# Substitutions in a minibinder against an Aspergillus ricin B lectin domain

The target is a ricin B lectin domain-containing protein from Aspergillus, possibly a single domain of it.

Target sequence: MAAPLNDFNGPGLYLIQVQHSKKYLDLDDSKKANHTKVQQWGSRKHHEDQKWVVAAAGRDEYLILADKAGTYLTAPEKDREPATGNLTSPTDKHVRWKFVYAEDGAYFIHSVAHPNSVLDVKGISQEDGAPVLVFPLNKQKNQQWKLVPTK

The site combines hydrophobic strand residues, including Val53, Ala55, Leu65 and Tyr72, with loops bearing Pro11, Lys32, Leu87 and Pro90.

The starting binder is a helical, 70-residue protein: MIEEQLAAAKRAFPDLSEAESRHLAGILLVAEERGVSALEAAEDLGPLEHAERSPFGRVIKRAVEKWDER

Predicted complex (target, then binder):
Amino acid sequence: MAAPLNDFNGPGLYLIQVQHSKKYLDLDDSKKANHTKVQQWGSRKHHEDQKWVVAAAGRDEYLILADKAGTYLTAPEKDREPATGNLTSPTDKHVRWKFVYAEDGAYFIHSVAHPNSVLDVKGISQEDGAPVLVFPLNKQKNQQWKLVPTK
Amino acid sequence: MIEEQLAAAKRAFPDLSEAESRHLAGILLVAEERGVSALEAAEDLGPLEHAERSPFGRVIKRAVEKWDER
């Protein structure tokens, strides 16, 4: 059998690094408000705003919580739109994710709400602040993420 | 609705981190909606063995167990 589904060393605290730019999944200023922008951003001091708790949610699904804000990484209602941070029910499909091995130690991060779509840095941007979308899988490097354990 | 559970979690366990409090609040919401214990709701969200693989999961399990003892 190919590499195990979701084998990234399991639940834990991670930086989530996109492979085209080597930047990190970042919650804008760790704001707790619903609909807070999720973006790529280069390394911040102490990776503030860039640490994510990955917690098992059953059915090979995971919740991804901003460590500081405590909100969930949330897929948009419509495909091809930005992910955001929100406080909502952990049973909501929009806060549930699956990790599927891509290559070179990286994973696609599939939306349960949009099963054919994954986290994607808009436009393959190299810029800080570029939004992270939920966008149809195309396997390019801007859809491939390494989960880097932190302490 | 989840705000009530969040307030209750923070009142019961004031030393939890923000992420811990909010995840516990989600578990408590599921427990209330389904009429089950917090432990049963947590198991519904994933095997507790997997939750125990990290400090976060261990804290949540302990909080859930203490909640059910109340």

All structures and effects on binding here are computed estimates, not measurements. Each variant is built from and compared with the template, the best design so far.

## Arg22→Tyr

Problem: Would you expect Arg22→Tyr to destabilise the complex?

Solution: No, predicted stability stays about the same. In helix 2, tyrosine loses arginine's hydrogen bond to the target's Ala69 backbone but adds target Thr71 to its packing against Gly70 and Leu87, perhaps an even trade.

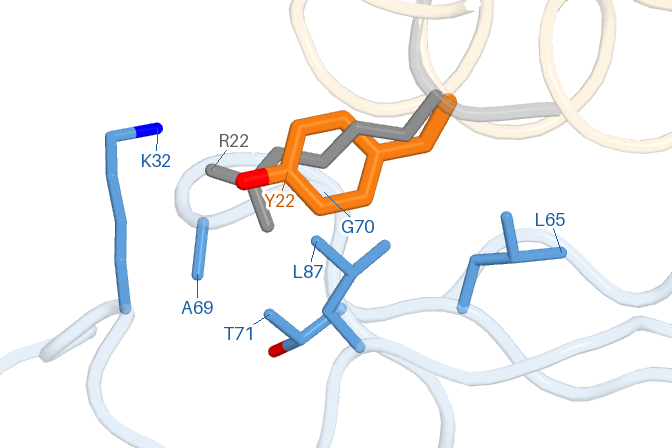
Arg22→Tyr, with the old side chain gray, the new one orange, and target residues including Ala69, Thr71 and Leu87 blue. The close-ups each come from a single predicted structure, whose polar contacts are dashed; the text goes by what most predictions agree on, which may be fewer bonds.

## Ala63→Gln and Glu65→Lys

Problem: Should this pair go into affinity maturation?

Solution: Optional; predicted binding seems unaffected. Neither helix 4 position has a steady target contact before or after.

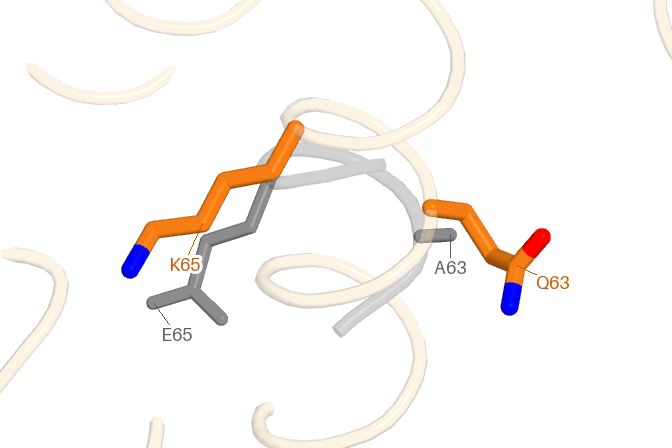
Ala63→Gln and Glu65→Lys, with no target residue close enough to draw.

## Arg34→Lys and Asp44→Gly

Problem: After these substitutions, how well does the binder bind?

Solution: About as well as before, by prediction. Arg34 in helix 2 and Asp44 in helix 3 only graze target Thr91 and Ala57 respectively, so losing those contacts apparently costs little.

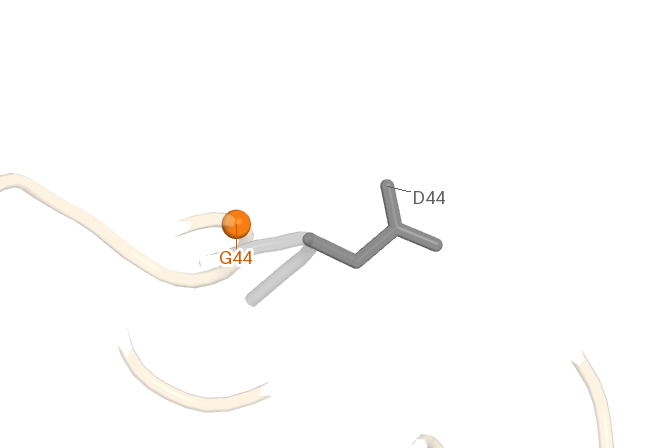
Asp44→Gly, with no target residue within drawing range.

## Leu6→Phe and Arg34→Leu

Problem: Would you expect this pair to destabilise the complex?

Solution: Yes, the modelled complex is likely destabilised. Leu6 in helix 1 originally brushes target Leu87, and Arg34 brushes target Thr91. The variant cannot be placed reliably, leaving the cause unresolved.

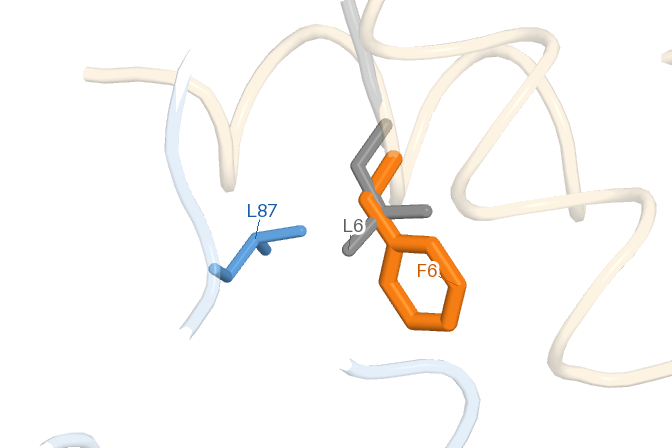
Leu6→Phe beside target Leu87.

## Gly46→His and Ser54→Phe

Problem: Should these loop substitutions enter affinity maturation?

Solution: Optional; computed binding seems unchanged. Phe54 turns serine's marginal contact with target Pro11 and Gly12 into packing. Gly46 skims target Ala56 through Gly58, whereas histidine skims only Ala56.

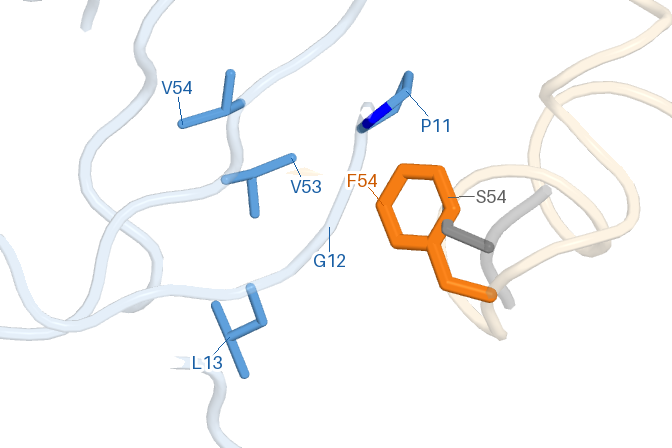
Ser54→Phe near target Pro11, Gly12 and Val53.

## Arg22→Tyr and Arg53→Gln

Problem: With both arginines replaced, how well does the binder bind?

Solution: Predicted binding is much as before. Tyr22 again trades its hydrogen bond for packing. Loop residue 53 loses its hydrogen bond to the target's Asn9 backbone and merely grazes target Pro11, suggesting that neither bond is essential.

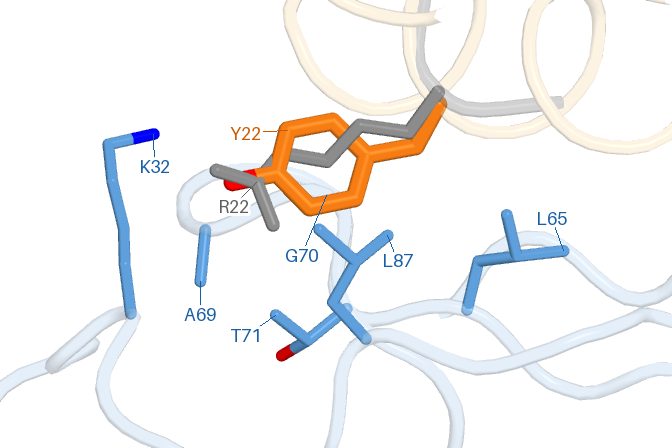
Arg22→Tyr among target Ala69, Gly70, Thr71 and Leu87.

## His23→Ala

Problem: Would you expect His23→Ala to destabilise the complex?

Solution: Yes, destabilisation is predicted. His23 in helix 2 lightly touches target Leu63, Leu65 and Tyr72, while the variant has no dependable placement. The ring may fill space that a methyl group cannot.

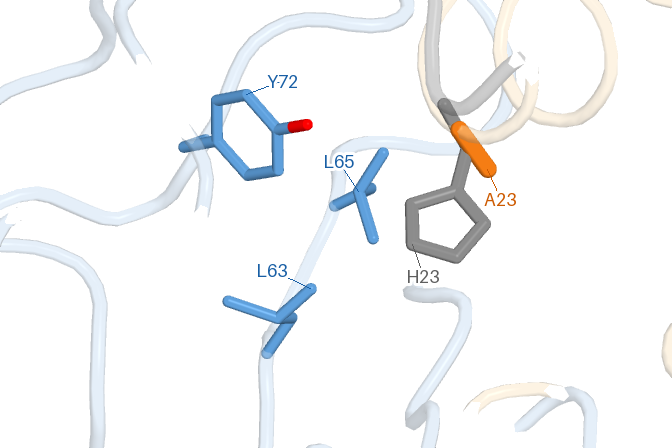
His23→Ala facing target Leu63, Leu65 and Tyr72.

## Pro47→Met and Ser54→Asp

Problem: Should these loop substitutions go into affinity maturation?

Solution: Yes; they seem to boost predicted binding greatly, and this variant becomes the template. Pro47 has no steady contact, whereas the longer, flexible methionine reaches target Pro90. Asp54 rests against target Pro11, which serine only brushes. The added packing may outweigh binder Leu45's lost backbone hydrogen bond to target Ala57, though neither substitution can be credited alone.

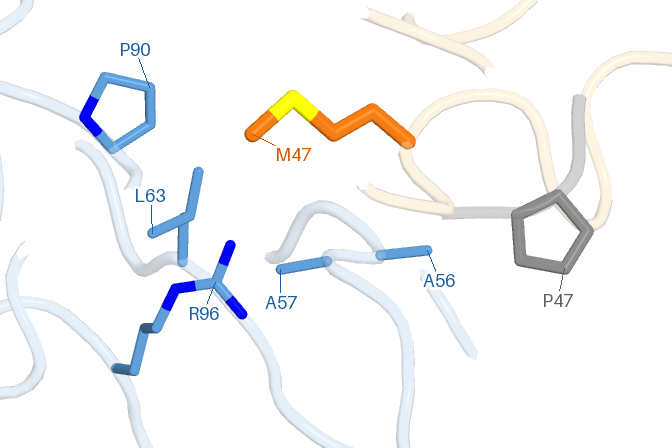
Pro47→Met near target Ala57, Leu63 and Pro90, with the starting binder laid onto the variant's pose.

## Gly46→Ala and Glu49→Ile

Problem: After these loop substitutions, how well does the binder bind?

Solution: Far less well, by prediction. Both original residues lightly touch the target strand around Ala56 and Gly58. The variant's position is uncertain, so its contacts offer no explanation.

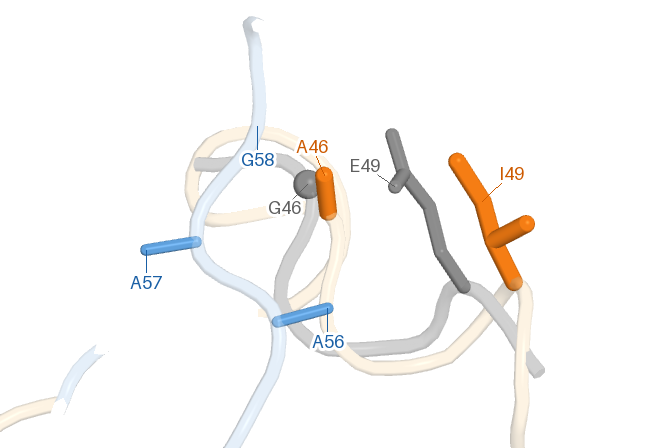
Gly46→Ala and Glu49→Ile beside target Ala56, Ala57 and Gly58.

## Gly26→Leu and Phe56→Thr

Problem: Would you expect this pair to destabilise the complex?

Solution: Yes, severe destabilisation is predicted, and no reliable arrangement emerges. Gly26 in helix 2 grazes target Tyr72 and Pro90, while Phe56 in helix 4 covers target Val53 and Ala55. Leucine may crowd the interface, threonine may underfill it, or both.

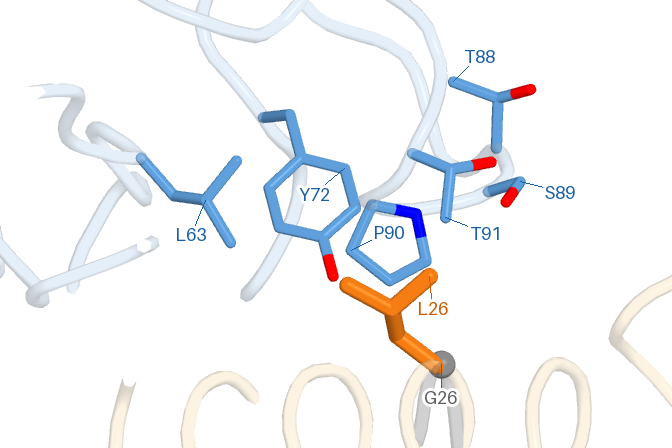
Gly26→Leu near target Tyr72 and Pro90, with the variant laid onto the template's pose.

## Ile2→Val and Glu49→Asn

Problem: Should this pair enter affinity maturation?

Solution: No; it seems to undermine predicted binding badly. In helix 1, the shorter Val2 keeps target Leu87 but loses Thr88. Loop residue 49 still brushes target Ala56 but no longer Gly58. Binder Arg22, His23 and Leu29 also lose packing contacts, suggesting a wider shift.

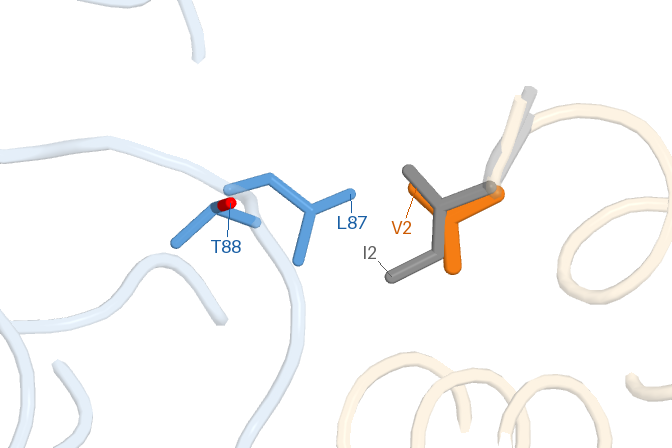
Ile2→Val beside target Leu87 and Thr88.

## Ala19→Asn

Problem: After Ala19→Asn, how well does the binder bind?

Solution: It is expected to bind far less well. Ala19 in helix 2 sits against target Asp67, and the variant cannot be positioned with confidence. A larger, polar amide may not fit there.

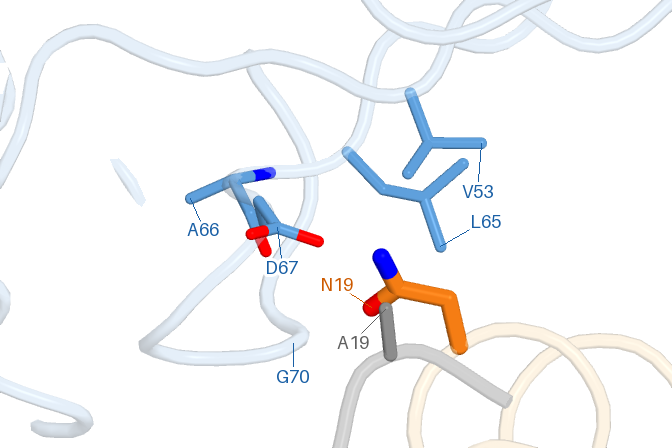
Ala19→Asn near target Val53, Leu65 and Asp67.

## Gly46→Ala

Problem: Would you expect Gly46→Ala alone to destabilise the complex?

Solution: Yes, the modelled complex is greatly destabilised. Alanine keeps glycine's light contacts, but neighbouring Leu45 loses its backbone hydrogen bond to target Gly58. Glycine may permit a backbone shape this template needs. Histidine is tolerated alongside Phe54 in the starting design, so that need probably depends on the surrounding loop.

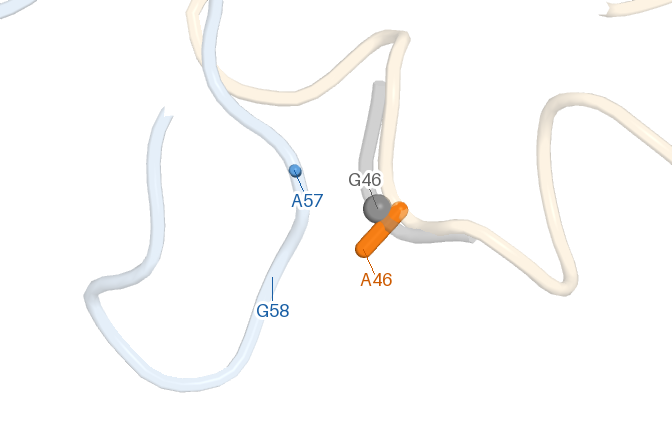
Gly46→Ala beside target Ala57 and Gly58.

## Ile27→Val and Val30→Ile

Problem: Should these helix 2 substitutions go into affinity maturation?

Solution: No; they seem to weaken predicted binding. Residue 27 loses a faint contact with target Pro90, while residue 30 keeps Pro90 and adds target Thr91. These contacts do not clearly explain the decline.

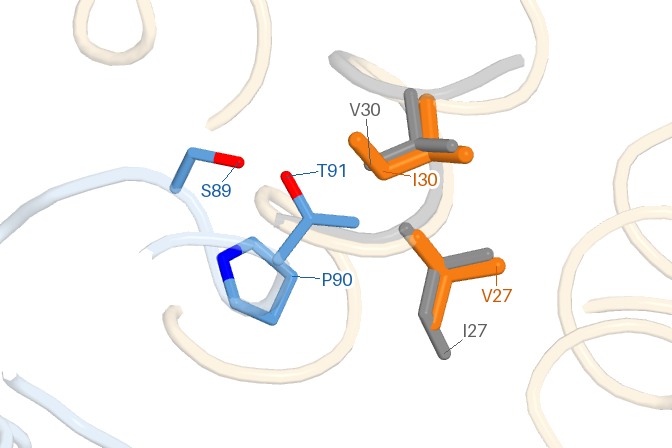
Ile27→Val and Val30→Ile near target Ser89, Pro90 and Thr91.

## His23→Pro

Problem: After His23→Pro, how well does the binder bind?

Solution: Computed binding is far weaker. Proline retains histidine's contact with target Leu65, but lacks a backbone NH and may distort helix 2. Binder Leu29 loses target Ser89, Leu45 loses its bond to target Gly58, and Met47 moves from target Pro90 to Leu63.

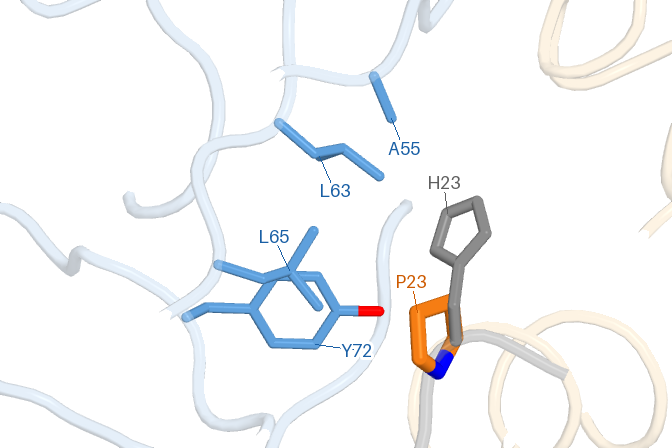
His23→Pro facing target Leu63, Leu65 and Tyr72.

## Glu49→Gly and Asp54→Glu

Problem: Would you expect these loop substitutions to destabilise the complex?

Solution: Yes, predicted stability falls. Residue 49 loses its light contacts, while residue 54 reaches target Gly12 as well as Pro11. Binder Met47 loses target Pro90, perhaps because the loop rearranges.

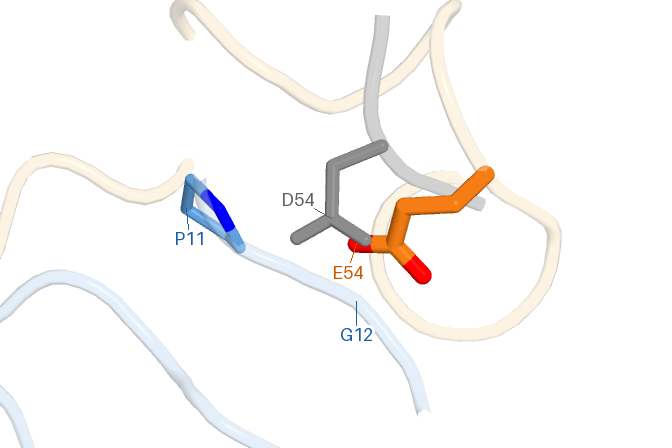
Asp54→Glu beside target Pro11 and Gly12.

## Arg22→Lys and Ala51→Val

Problem: Should this pair enter affinity maturation?

Solution: Yes; it seems to boost predicted binding, and both substitutions join the template. Lys22 keeps the hydrogen bond to target Ala69 and packing against Gly70 and Leu87, but drops arginine's contact with target Lys32. Binder Lys10 also no longer lies near Lys32, possibly easing repulsion, and Ala19 gains target Leu65. Loop residue 51 has no steady contact either way, but could contribute indirectly.

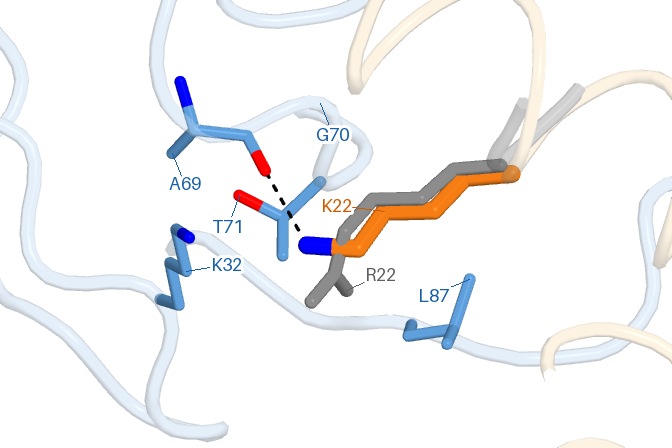
Arg22→Lys among target Lys32, Ala69, Gly70 and Leu87.

## Lys22→Val

Problem: After Lys22→Val, how well does the binder bind?

Solution: Better, by prediction, so Val22 enters the template. Valine gives up the hydrogen bond but adds target Leu65 and Tyr72 to Gly70 and Leu87. Compact hydrophobic packing appears to suit this patch, even though binder Lys10 again approaches target Lys32.

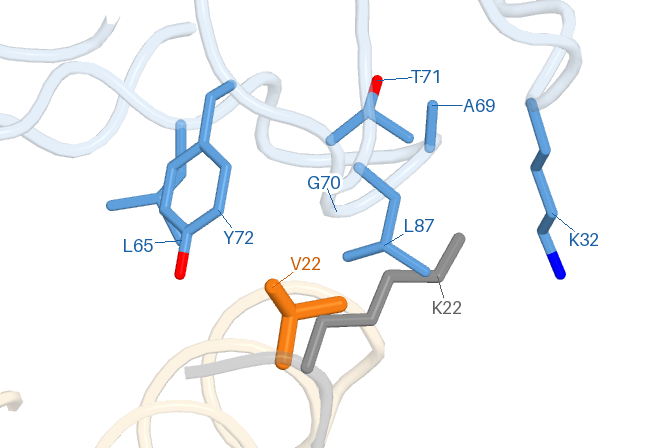
Lys22→Val among target Leu65, Gly70, Tyr72 and Leu87.

## Val30→Ile and Arg34→Tyr

Problem: Would you expect these helix 2 substitutions to destabilise the complex?

Solution: Yes, the modelled complex is likely less stable. Ile30 presses against target Thr91, which valine only grazes, while Tyr34 loses arginine's faint contact there. Binder Glu18 exchanges target Lys68 for Gly70. Both Ile30 variants fare worse, but neither isolates it.

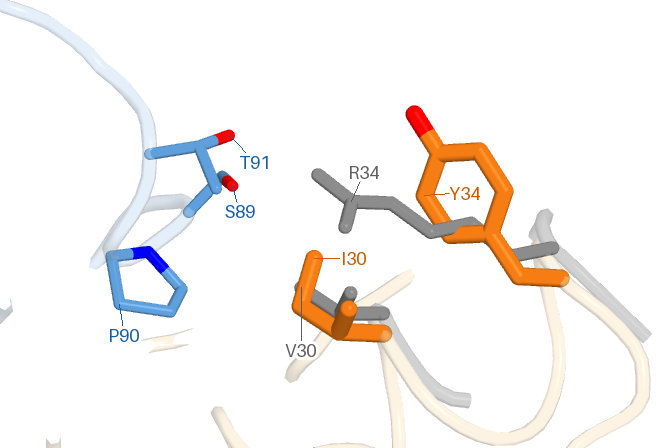
Val30→Ile and Arg34→Tyr near target Ser89, Pro90 and Thr91.

## What this target wants

The best design carries Arg22→Val, Pro47→Met, Ala51→Val and Ser54→Asp. It is predicted to bind far better than the start, with a confidently modelled interface.

Final sequence: MIEEQLAAAKRAFPDLSEAESVHLAGILLVAEERGVSALEAAEDLGMLEHVERDPFGRVIKRAVEKWDER

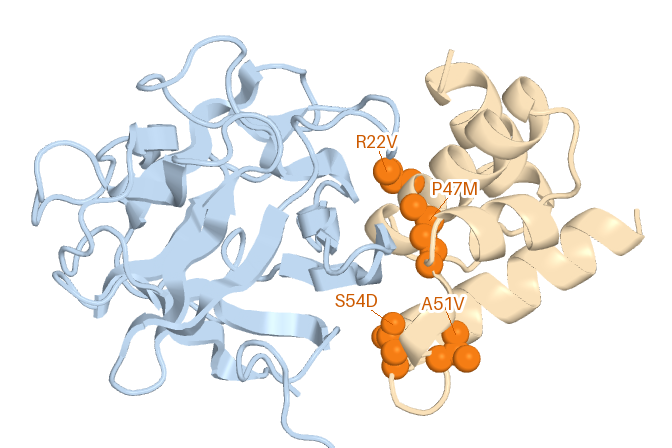
The final complex, with the target pale blue, the binder pale orange, and side chains that differ from the start as orange spheres.

The predictions favor a compact hydrophobic residue at binder position 22, against target Leu65, Tyr72 and Leu87, with small Ala19 and the His23 ring nearby. In the binder loop, they favor Met47 and Asp54 together, against target Pro90 and Pro11, and Gly46 beside Leu45's backbone bond to target Gly58.

The interface also retains hydrophobic Ile2, Leu29 and Phe56 on the binder, plus a salt bridge from Glu18 to target Lys32. The predictions argue against asparagine at 19, alanine or proline at 23, and alanine at 46. Paired substitutions suggest, less certainly, avoiding extra bulk at 6, 26 and 30, smaller residues at 2 and 56, and replacement of Glu49.